Designing a minibinder against a transcription elongation factor

The target was a transcription elongation factor from Alphaproteobacteria, or possibly one domain of it. The site combined a helical surface, bearing both charged and hydrophobic side chains, with neighbouring loops and strands.

Target sequence: MSKTDRTALKRKLKQAMLDLEAAELATAQEHYARLLEESKLDDREGHDNSDIAEARENADLAAAFDHPVKDHHAKIDVLENMDFAPCDVIGPGAVVRLGRRRFVVSVSTSEFTFEGDTYMGISQQSPIYKAMDGLEAGETFAFNGRDVKVDEVF

The starting minibinder, 88 residues long: LLKEKFEKVEDKEDLKEFIEEIKEEYKDEKIEITSKEYKRKTKEGYAIVEINNVYFEILGQIITFILVLGFNKDGTVSERLSTAVASN

This is the structural model for those sequences.
């Protein structure tokens, strides 16, 4: 792959990850709003100790969805400010291939498909990143009792 | 992709099947499941809302699949919300 092709790939990959996070954020926000609306429609008739219990349950439910919303916002901010320029050394913005899996050192994500290949975002706080930070293609590192070879960095 | 499979989970029976698929595919990975139930007032009376979290670890990344099910008074599923959140 040429340097120009790598630059174009990495730019598209960053945008794909941003698009995925934005879609997840929109979904989480919509789900939260719907649940909140459904729980509040008839509250004008509540007037007793059950109102206190409902308030706690609403807070617990909001907390369960508030984290995903905040999480996706934070990940979008990190992605937007990260340099995805092609590189040879594992660090922020790098894509690392370990066998059939490609890891993007950026934000943690579930697996996704991009241009026919499987990718997963990993954060700089992840154990796998800490184990391979600063390595180059062809080097090996120990992880979970195994020697792992770095197949590509780009 | 596991996320795409999870997005097809519509009820507790589908969730059970999804979990069994994960256990079979990722035999050596840790899997933890928690559930929490809430009641919330609606214009039809109240709904039971159940939050199910399936935690598992892939190469040091913790993936949480979240399934929220709303139940009608008759016990049928009235709504579902699903998402995946990755952390480390």

Every structure and binding outcome here was computed, and none was measured. In each round a script edited the parent sequence, meaning the best binder so far.

1. The first edits were Ile62 to Thr and Leu81 to Gln. Ile62 had no lasting target contact, while Leu81, on the binder's fourth strand, lay against target His31, Leu35 and Phe65. In sum, the predicted change was neutral, and the parent sequence stayed. Gln81 kept only His31, suggesting that leucine's wider hydrophobic contact was dispensable.

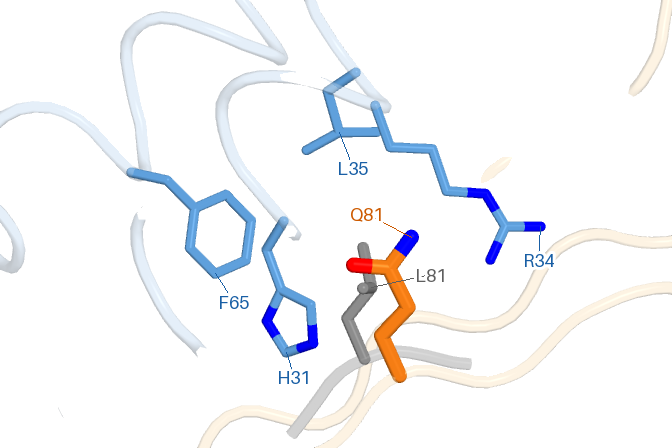
Binder Leu81 (gray) to Gln (orange), with target His31, Arg34, Leu35 and Phe65 in blue. These views use one predicted model apiece and draw its polar contacts as dashes; the discussion ignores those that don't recur across predictions.

2. Next came Lys41 to Arg, Glu44 to Tyr and Ile63 to Asn. Lys41 rested on target Asp42, Ile63 grazed target Ser110, and Glu44 had no steady partner. Where these edits were made, predicted affinity slipped, and they were dropped. The variant could not be placed reliably on the target. Asparagine may have suited the third strand poorly, but no edit could be singled out.

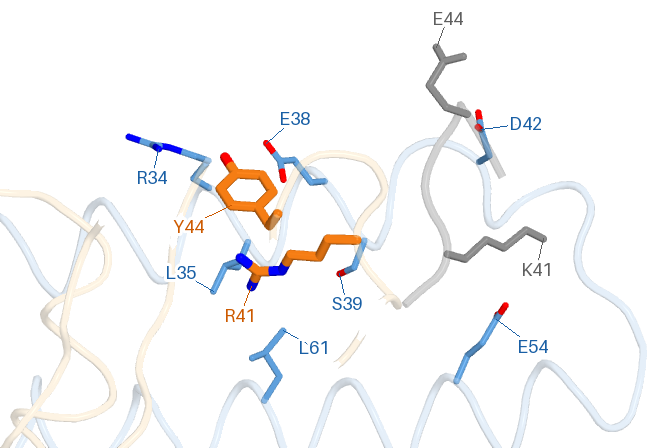
Lys41 to Arg and Glu44 to Tyr, laid onto the parent's pose, near target Glu38, Ser39 and Asp42.

3. Ser82 to Tyr and Ala84 to Phe changed two fourth-strand residues that brushed target His31 and His72, respectively. Following these edits, the target was predicted to be bound far better than by the parent sequence, and both were carried forward. Tyr82 lay against target Thr27 and His31, and Phe84 against target Glu24, with backbone hydrogen bonds to His31 and His72, respectively. Between them, binder Thr83 gained contact with target Phe65 and Pro68. Together, the rings probably filled space along the helix and seated the strand more closely.

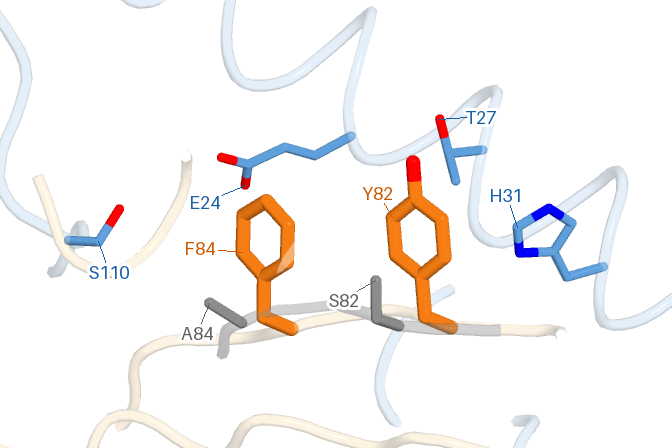
Ser82 to Tyr and Ala84 to Phe, with target Glu24, Thr27, His31 and Ser110.

4. Tyr82 to Leu and Phe84 to Ala replaced the rings lying along target Glu24, Thr27 and His31. The computed result was a large setback, so the rings stayed. Both new residues only skimmed the target, and neither backbone hydrogen bond survived. Leucine at 82 apparently could not stand in for the aromatic pair, though each ring's share remained unknown.

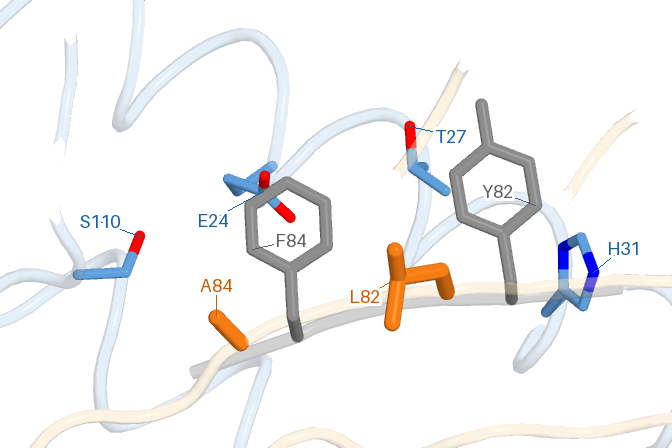
Tyr82 to Leu and Phe84 to Ala, with target Glu24, Thr27, His31 and Ser110.

5. This round paired Asn52 to Leu with Ala86 to Pro. Asn52 had no steady target contact, whereas Ala86 sat against target Ser108 and Thr109 and made a backbone hydrogen bond to target Lys75. With these edits, modelled affinity fell sharply, and neither was kept. No dependable binding pose emerged. Proline lacks an amide hydrogen and restricts the backbone, so it may have distorted this end of the fourth strand.

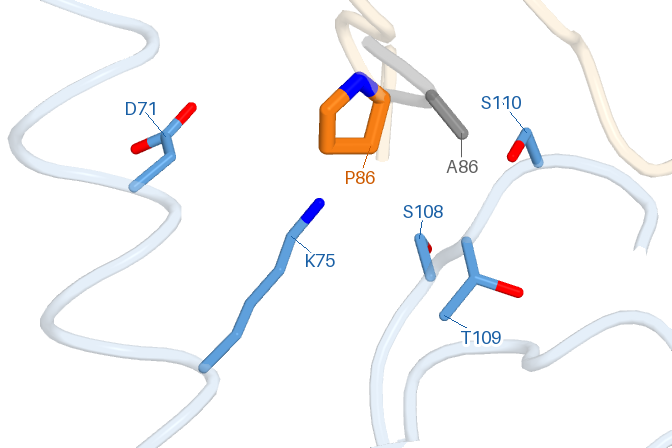
Ala86 to Pro, with target Lys75, Ser108, Thr109 and Ser110.

6. The edits were Leu1 to Trp, Leu59 to Asp and Leu81 to Thr. On the target, Leu1 touched Glu111 and Phe112, Leu59 touched Phe103, and Leu81 touched His31, Arg34 and Leu35. Afterwards, the target was expected to be bound far worse than by the parent sequence, which was retained. The binder's placement was uncertain. Putting a charge beside target Phe103 was one plausible cost, though the other edits could have contributed.

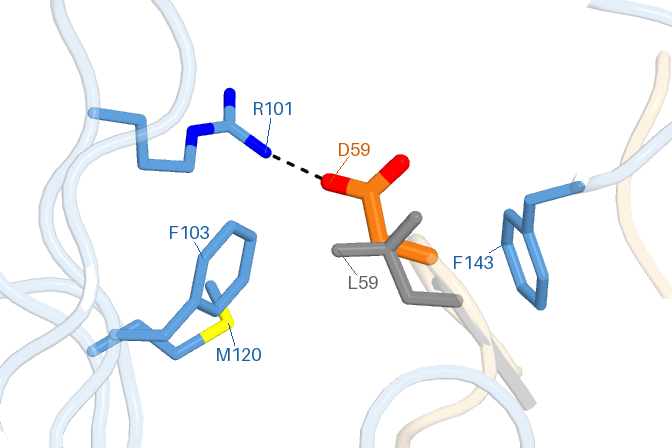
Leu59 to Asp, with target Arg101, Phe103, Met120 and Phe143.

7. Lys43 to Arg and Asn88 to His altered two loop residues. Lys43 lightly touched target Leu41, and Asn88 skimmed target Ser108, Ser123, Gln125 and Ser126. The prediction amounted to a large setback, and the pair was discarded. No reliable complex was obtained, and such light contacts did not explain so large a loss.

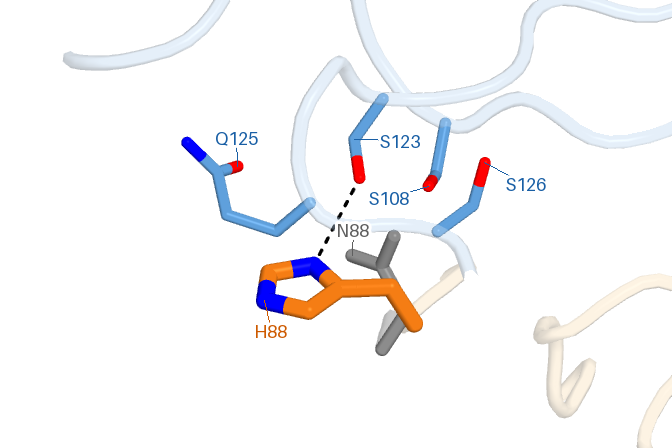
Asn88 to His, with target Ser108, Ser123, Gln125 and Ser126.

8. Thr42 to Val came with Ile51 to Met. Thr42 grazed target Asp42, and Ile51, on the second strand, leaned on target Leu61. Where these edits were made, predicted affinity dropped steeply, leaving the parent sequence in place. The variant had no trustworthy pose. Losing either threonine's hydroxyl or isoleucine's strand-favoring branched shape might have mattered.

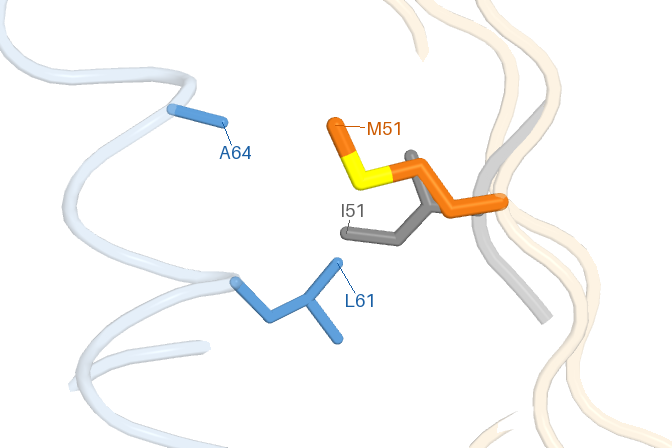
Ile51 to Met, with target Leu61 and Ala64.

9. This round combined Ser35 to Ile, Lys41 to Arg and Thr83 to Ala. Ser35 had no steady partner, Lys41 now formed a salt bridge with target Asp51, and Thr83 touched target Ala28, Phe65 and Pro68. Following the edits, predicted binding was worse than the parent's, and none was kept. The binder shifted, Arg41 made no lasting contact, and Ala83 no longer reached Ala28. Arg41 had now appeared in two poorer variants, though never alone.

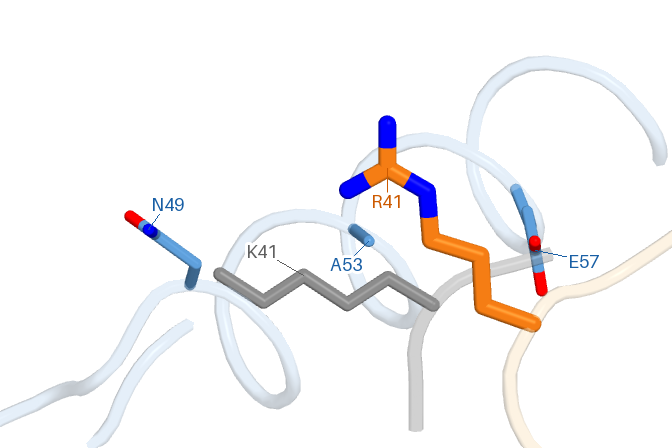
Lys41 to Arg, with the parent laid onto the new pose, near target Asn49, Ala53 and Glu57.

10. Next were Tyr38 to Ala, Lys39 to Glu and Leu81 to Lys. Tyr38 lay on target Glu57 and Leu61, Lys39 brushed target Asn58, and Leu81 met target His31, Arg34 and Leu35. Overall this was a large predicted setback, and it was set aside. Without a credible pose, I could only infer that removing the tyrosine ring, or placing a positive charge near target Arg34, was costly.

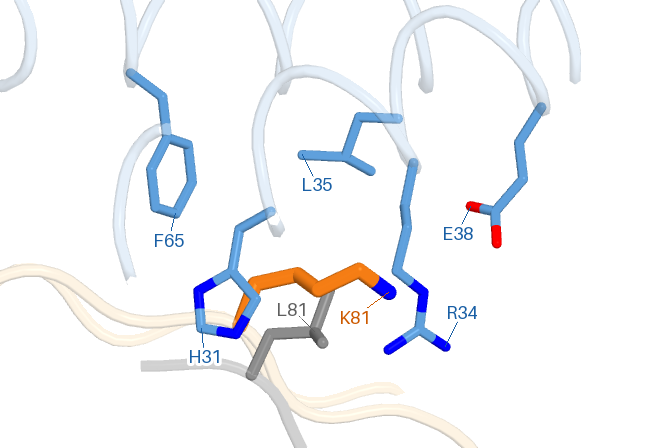
Leu81 to Lys, with target His31, Arg34, Leu35, Glu38 and Phe65.

11. Leu1 to Ala was tried with Thr42 to Met. Leu1 rested against target Glu111 and Phe112, while Thr42 just reached target Asp42. With these edits, computed affinity fell a long way, and the parent sequence stood. Neither new residue held a target contact, and binder Tyr82 and Val85 lost their packing against target His31 and Asp71, respectively. Alanine was perhaps too short to reach the target loop.

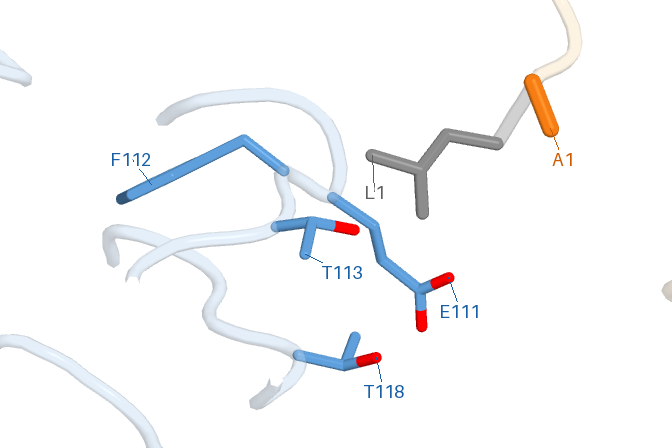
Leu1 to Ala, with target Glu111, Phe112, Thr113 and Thr118.

12. The edits were Ile58 to Asp, Gly70 to Arg and Ala86 to Val. Ile58 touched target Met120, Gly70 had no steady partner, and Ala86 met target Lys75, Ser108 and Thr109. Following them, the target was predicted to be bound better than by the parent sequence, and all three were adopted. Asp58 lay against target Phe143, hydrogen-bonded to target Asn144 and paired backbone to backbone with target Ile128. Arg70 formed a salt bridge with target Glu38, despite the like charge of target Arg34 nearby. Val86 kept alanine's contacts and added target Ser110. Together these gains presumably outweighed losses such as binder Ile51's contact with target Leu61.

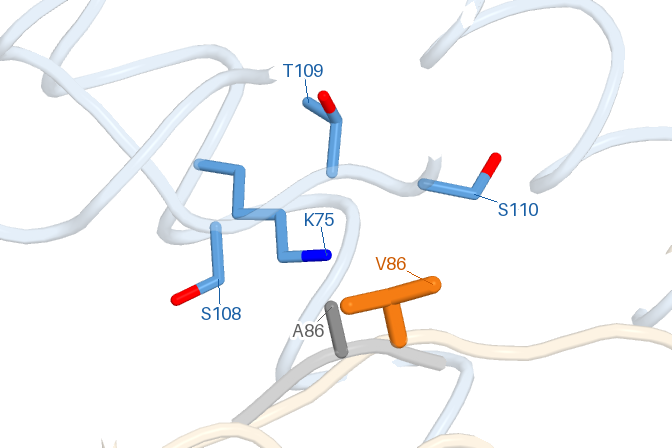
Ala86 to Val, with target Lys75, Ser108, Thr109 and Ser110.

13. Asp58 to Val was paired with Asn88 to Arg. Asp58 engaged target Ile128, Phe143 and Asn144, and Asn88 hydrogen-bonded to target Ser108. The modelled outcome was a large setback, and both were rejected. Arg88 made a backbone hydrogen bond to Ser108 and stretched along target Gln125, Ser126 and Pro127, but Val58 held nothing steadily. Losing the aspartate's polar contacts seemed a likely cause, although the arginine could not be cleared.

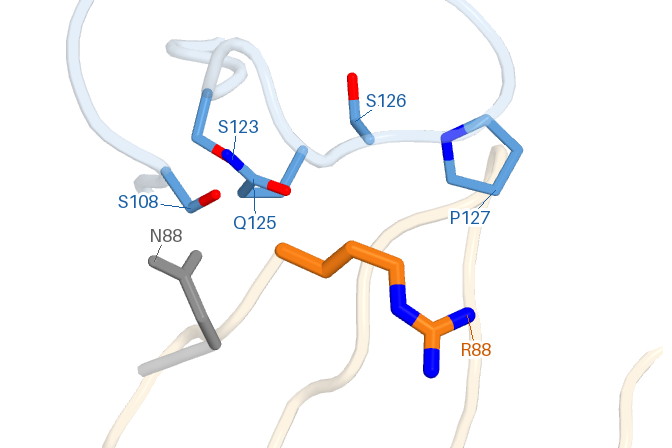
Asn88 to Arg, with target Ser108, Gln125, Ser126 and Pro127.

14. Leu1 to Ser and Thr42 to Asp changed residues lying against target Glu111 and Glu38, respectively. Where these edits were made, expected affinity dropped sharply, and neither went forward. Both contacts disappeared, and binder Asp58 let go of target Ile128 and Phe143. An aspartate near target Glu38 may have been repelled, but that would not explain the uncharged replacements tried earlier. The fit of the original leucine or threonine may have mattered more generally.

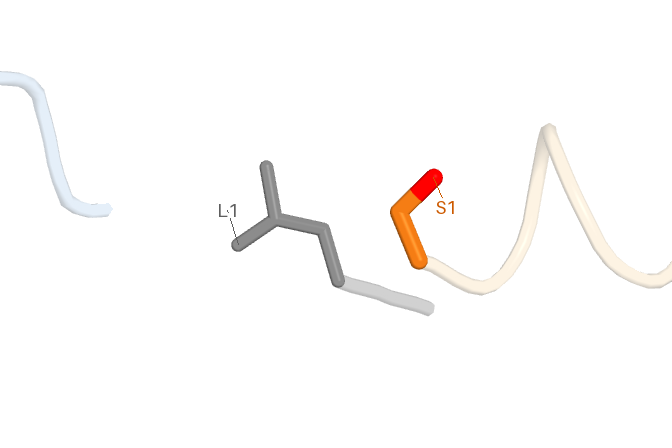
Leu1 to Ser, with the parent laid onto the new pose and no target residue near enough to draw.

15. Lys43 to Glu came with Gln61 to Asn. Lys43 rested on target Leu41, while Gln61 touched target Ser108 and hydrogen-bonded to the backbone of target Gly121. Afterwards, the target was predicted to be bound about as well as by the parent sequence, which stayed. Glu43 only grazed Leu41, and the shorter Asn61 hydrogen-bonded to Ser108 instead of Gly121. One polar contact may simply have replaced another.

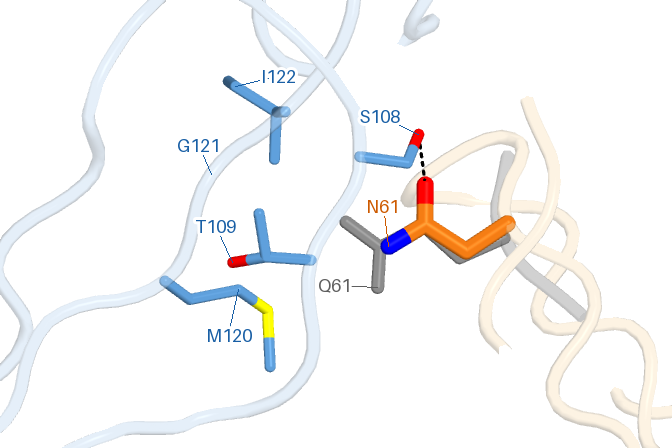
Gln61 to Asn, with target Ser108, Thr109, Gly121 and Ile122.

16. This round made the edits Lys30 to Thr and Leu81 to Glu. Lys30 brushed target Asn144, and Leu81 by now lay only against target His31. The net prediction was an improvement, and both entered the parent sequence. Thr30 had no steady contact, whereas Glu81 kept His31 and added a salt bridge to target Arg34. Binder Val49 and Val68 also closed onto target Phe65. Charge pairing was the likeliest reason, consistent with the neutral Gln81 variant and the poor Lys81 and Thr81 variants, though position 81 was never edited alone.

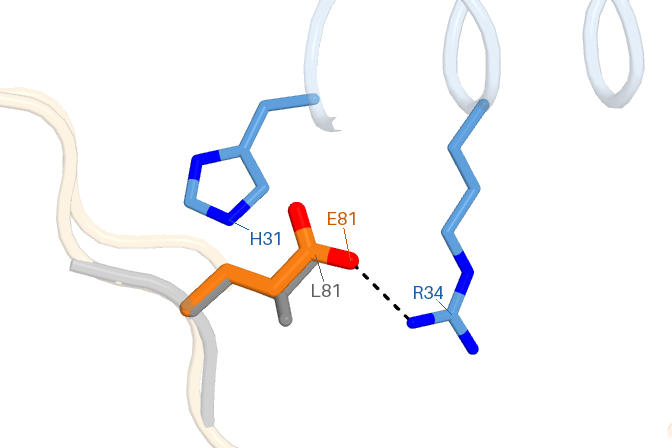
Leu81 to Glu, with target His31 and Arg34.

17. Ile66 to Trp was combined with Val85 to Lys. Ile66 touched target Phe65, and Val85 sat against target Pro68 and His72. With these edits, predicted affinity fell steeply, and they were left behind. No convincing pose was found. Tryptophan may have crowded this close-fitting patch, while lysine would have brought a charge onto a largely nonpolar contact near target Lys75.

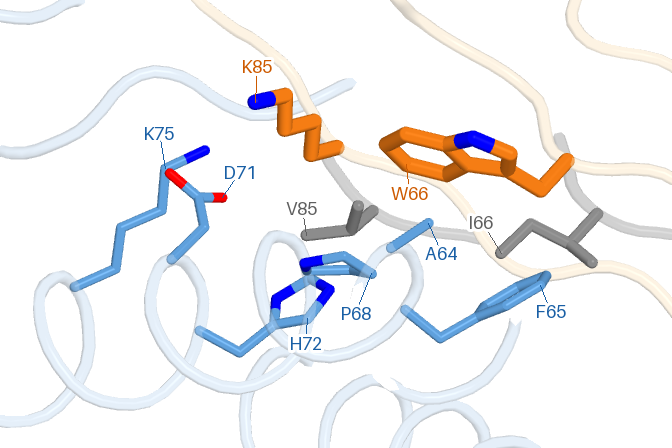
Val85 to Lys and Ile66 to Trp, with target Phe65, Pro68, His72 and Lys75.

18. The edits were Glu57 to Arg, Asp58 to Ile and Arg70 to Ser. Glu57 grazed target Pro127, Asp58 held target Phe143 and Asn144, and Arg70 lay along target Arg34 while pairing with target Glu38. Following these edits, modelled binding was far worse than for the parent sequence, which was kept. The variant could not be positioned with confidence. Removing the polar side chains at 58 and 70 probably weakened two separate parts of the interface at once.

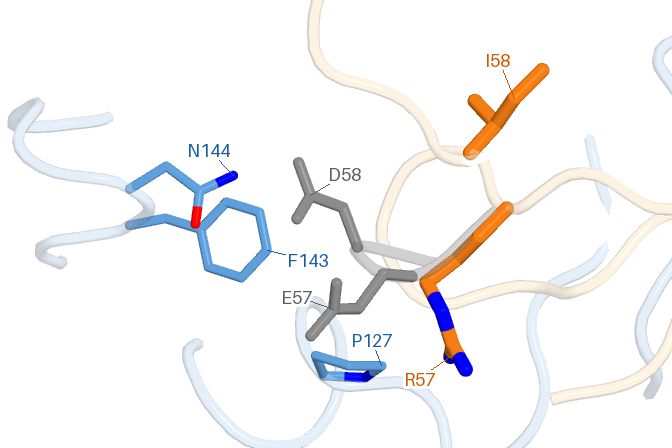
Asp58 to Ile and Glu57 to Arg, laid onto the parent's pose, near target Pro127, Phe143 and Asn144.

The best design came from round 16: LLKEKFEKVEDKEDLKEFIEEIKEEYKDETIEITSKEYKRKTKEGYAIVEINNVYFEDLGQIITFILVLRFNKDGTVSEREYTFVVSN

It carried Tyr82 and Phe84 from round 3, Asp58, Arg70 and Val86 from round 12, and Thr30 and Glu81 from round 16. It was predicted to bind far better than the start, with a confidently modelled interface.

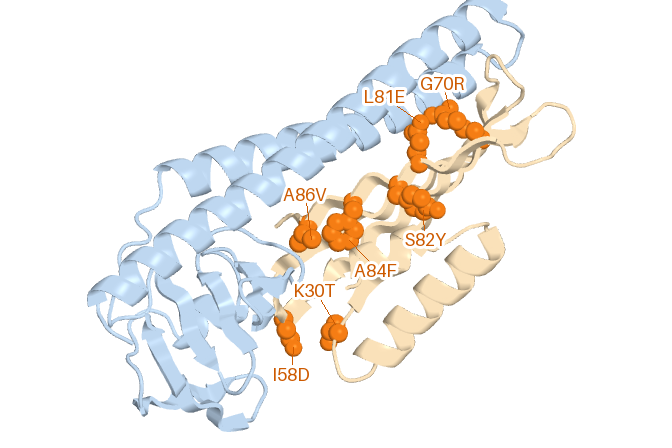
The final complex, with the target pale blue, the binder pale orange and side chains that differ from the start as orange spheres.

The predictions favored a binder whose fourth strand lay closely along the target. Aromatic residues at binder positions 82 and 84 jointly gave the largest gain, although Tyr82 was not among the final steady contacts. Compact branched side chains suited the positions around them: Thr83 against target Ala28, His31 and Pro68, Val85 against target Pro68 and His72, and Val86 against the target loop from Ser108 to Ser110. The backbone at 84 and 86 hydrogen-bonded to target His72 and Lys75. Alongside, binder Tyr38, Val49, Ile66 and Val68 covered the hydrophobic patch of target Leu61 and Phe65.

Around that core, the predictions favored matched polar partners: glutamate at 81 for target Arg34, arginine at 70 for target Glu38, aspartate at 58 for target Asn144, and an amide at 61 for target Ser108. They disfavored variants with proline at 86, lysine at 81 or 85, tryptophan at 66, arginine at 41 or a hydrophobic residue at 58, as well as those replacing binder Leu1, Thr42 or Asn88. Since the edits always came in groups, each of these preferences remained an inference.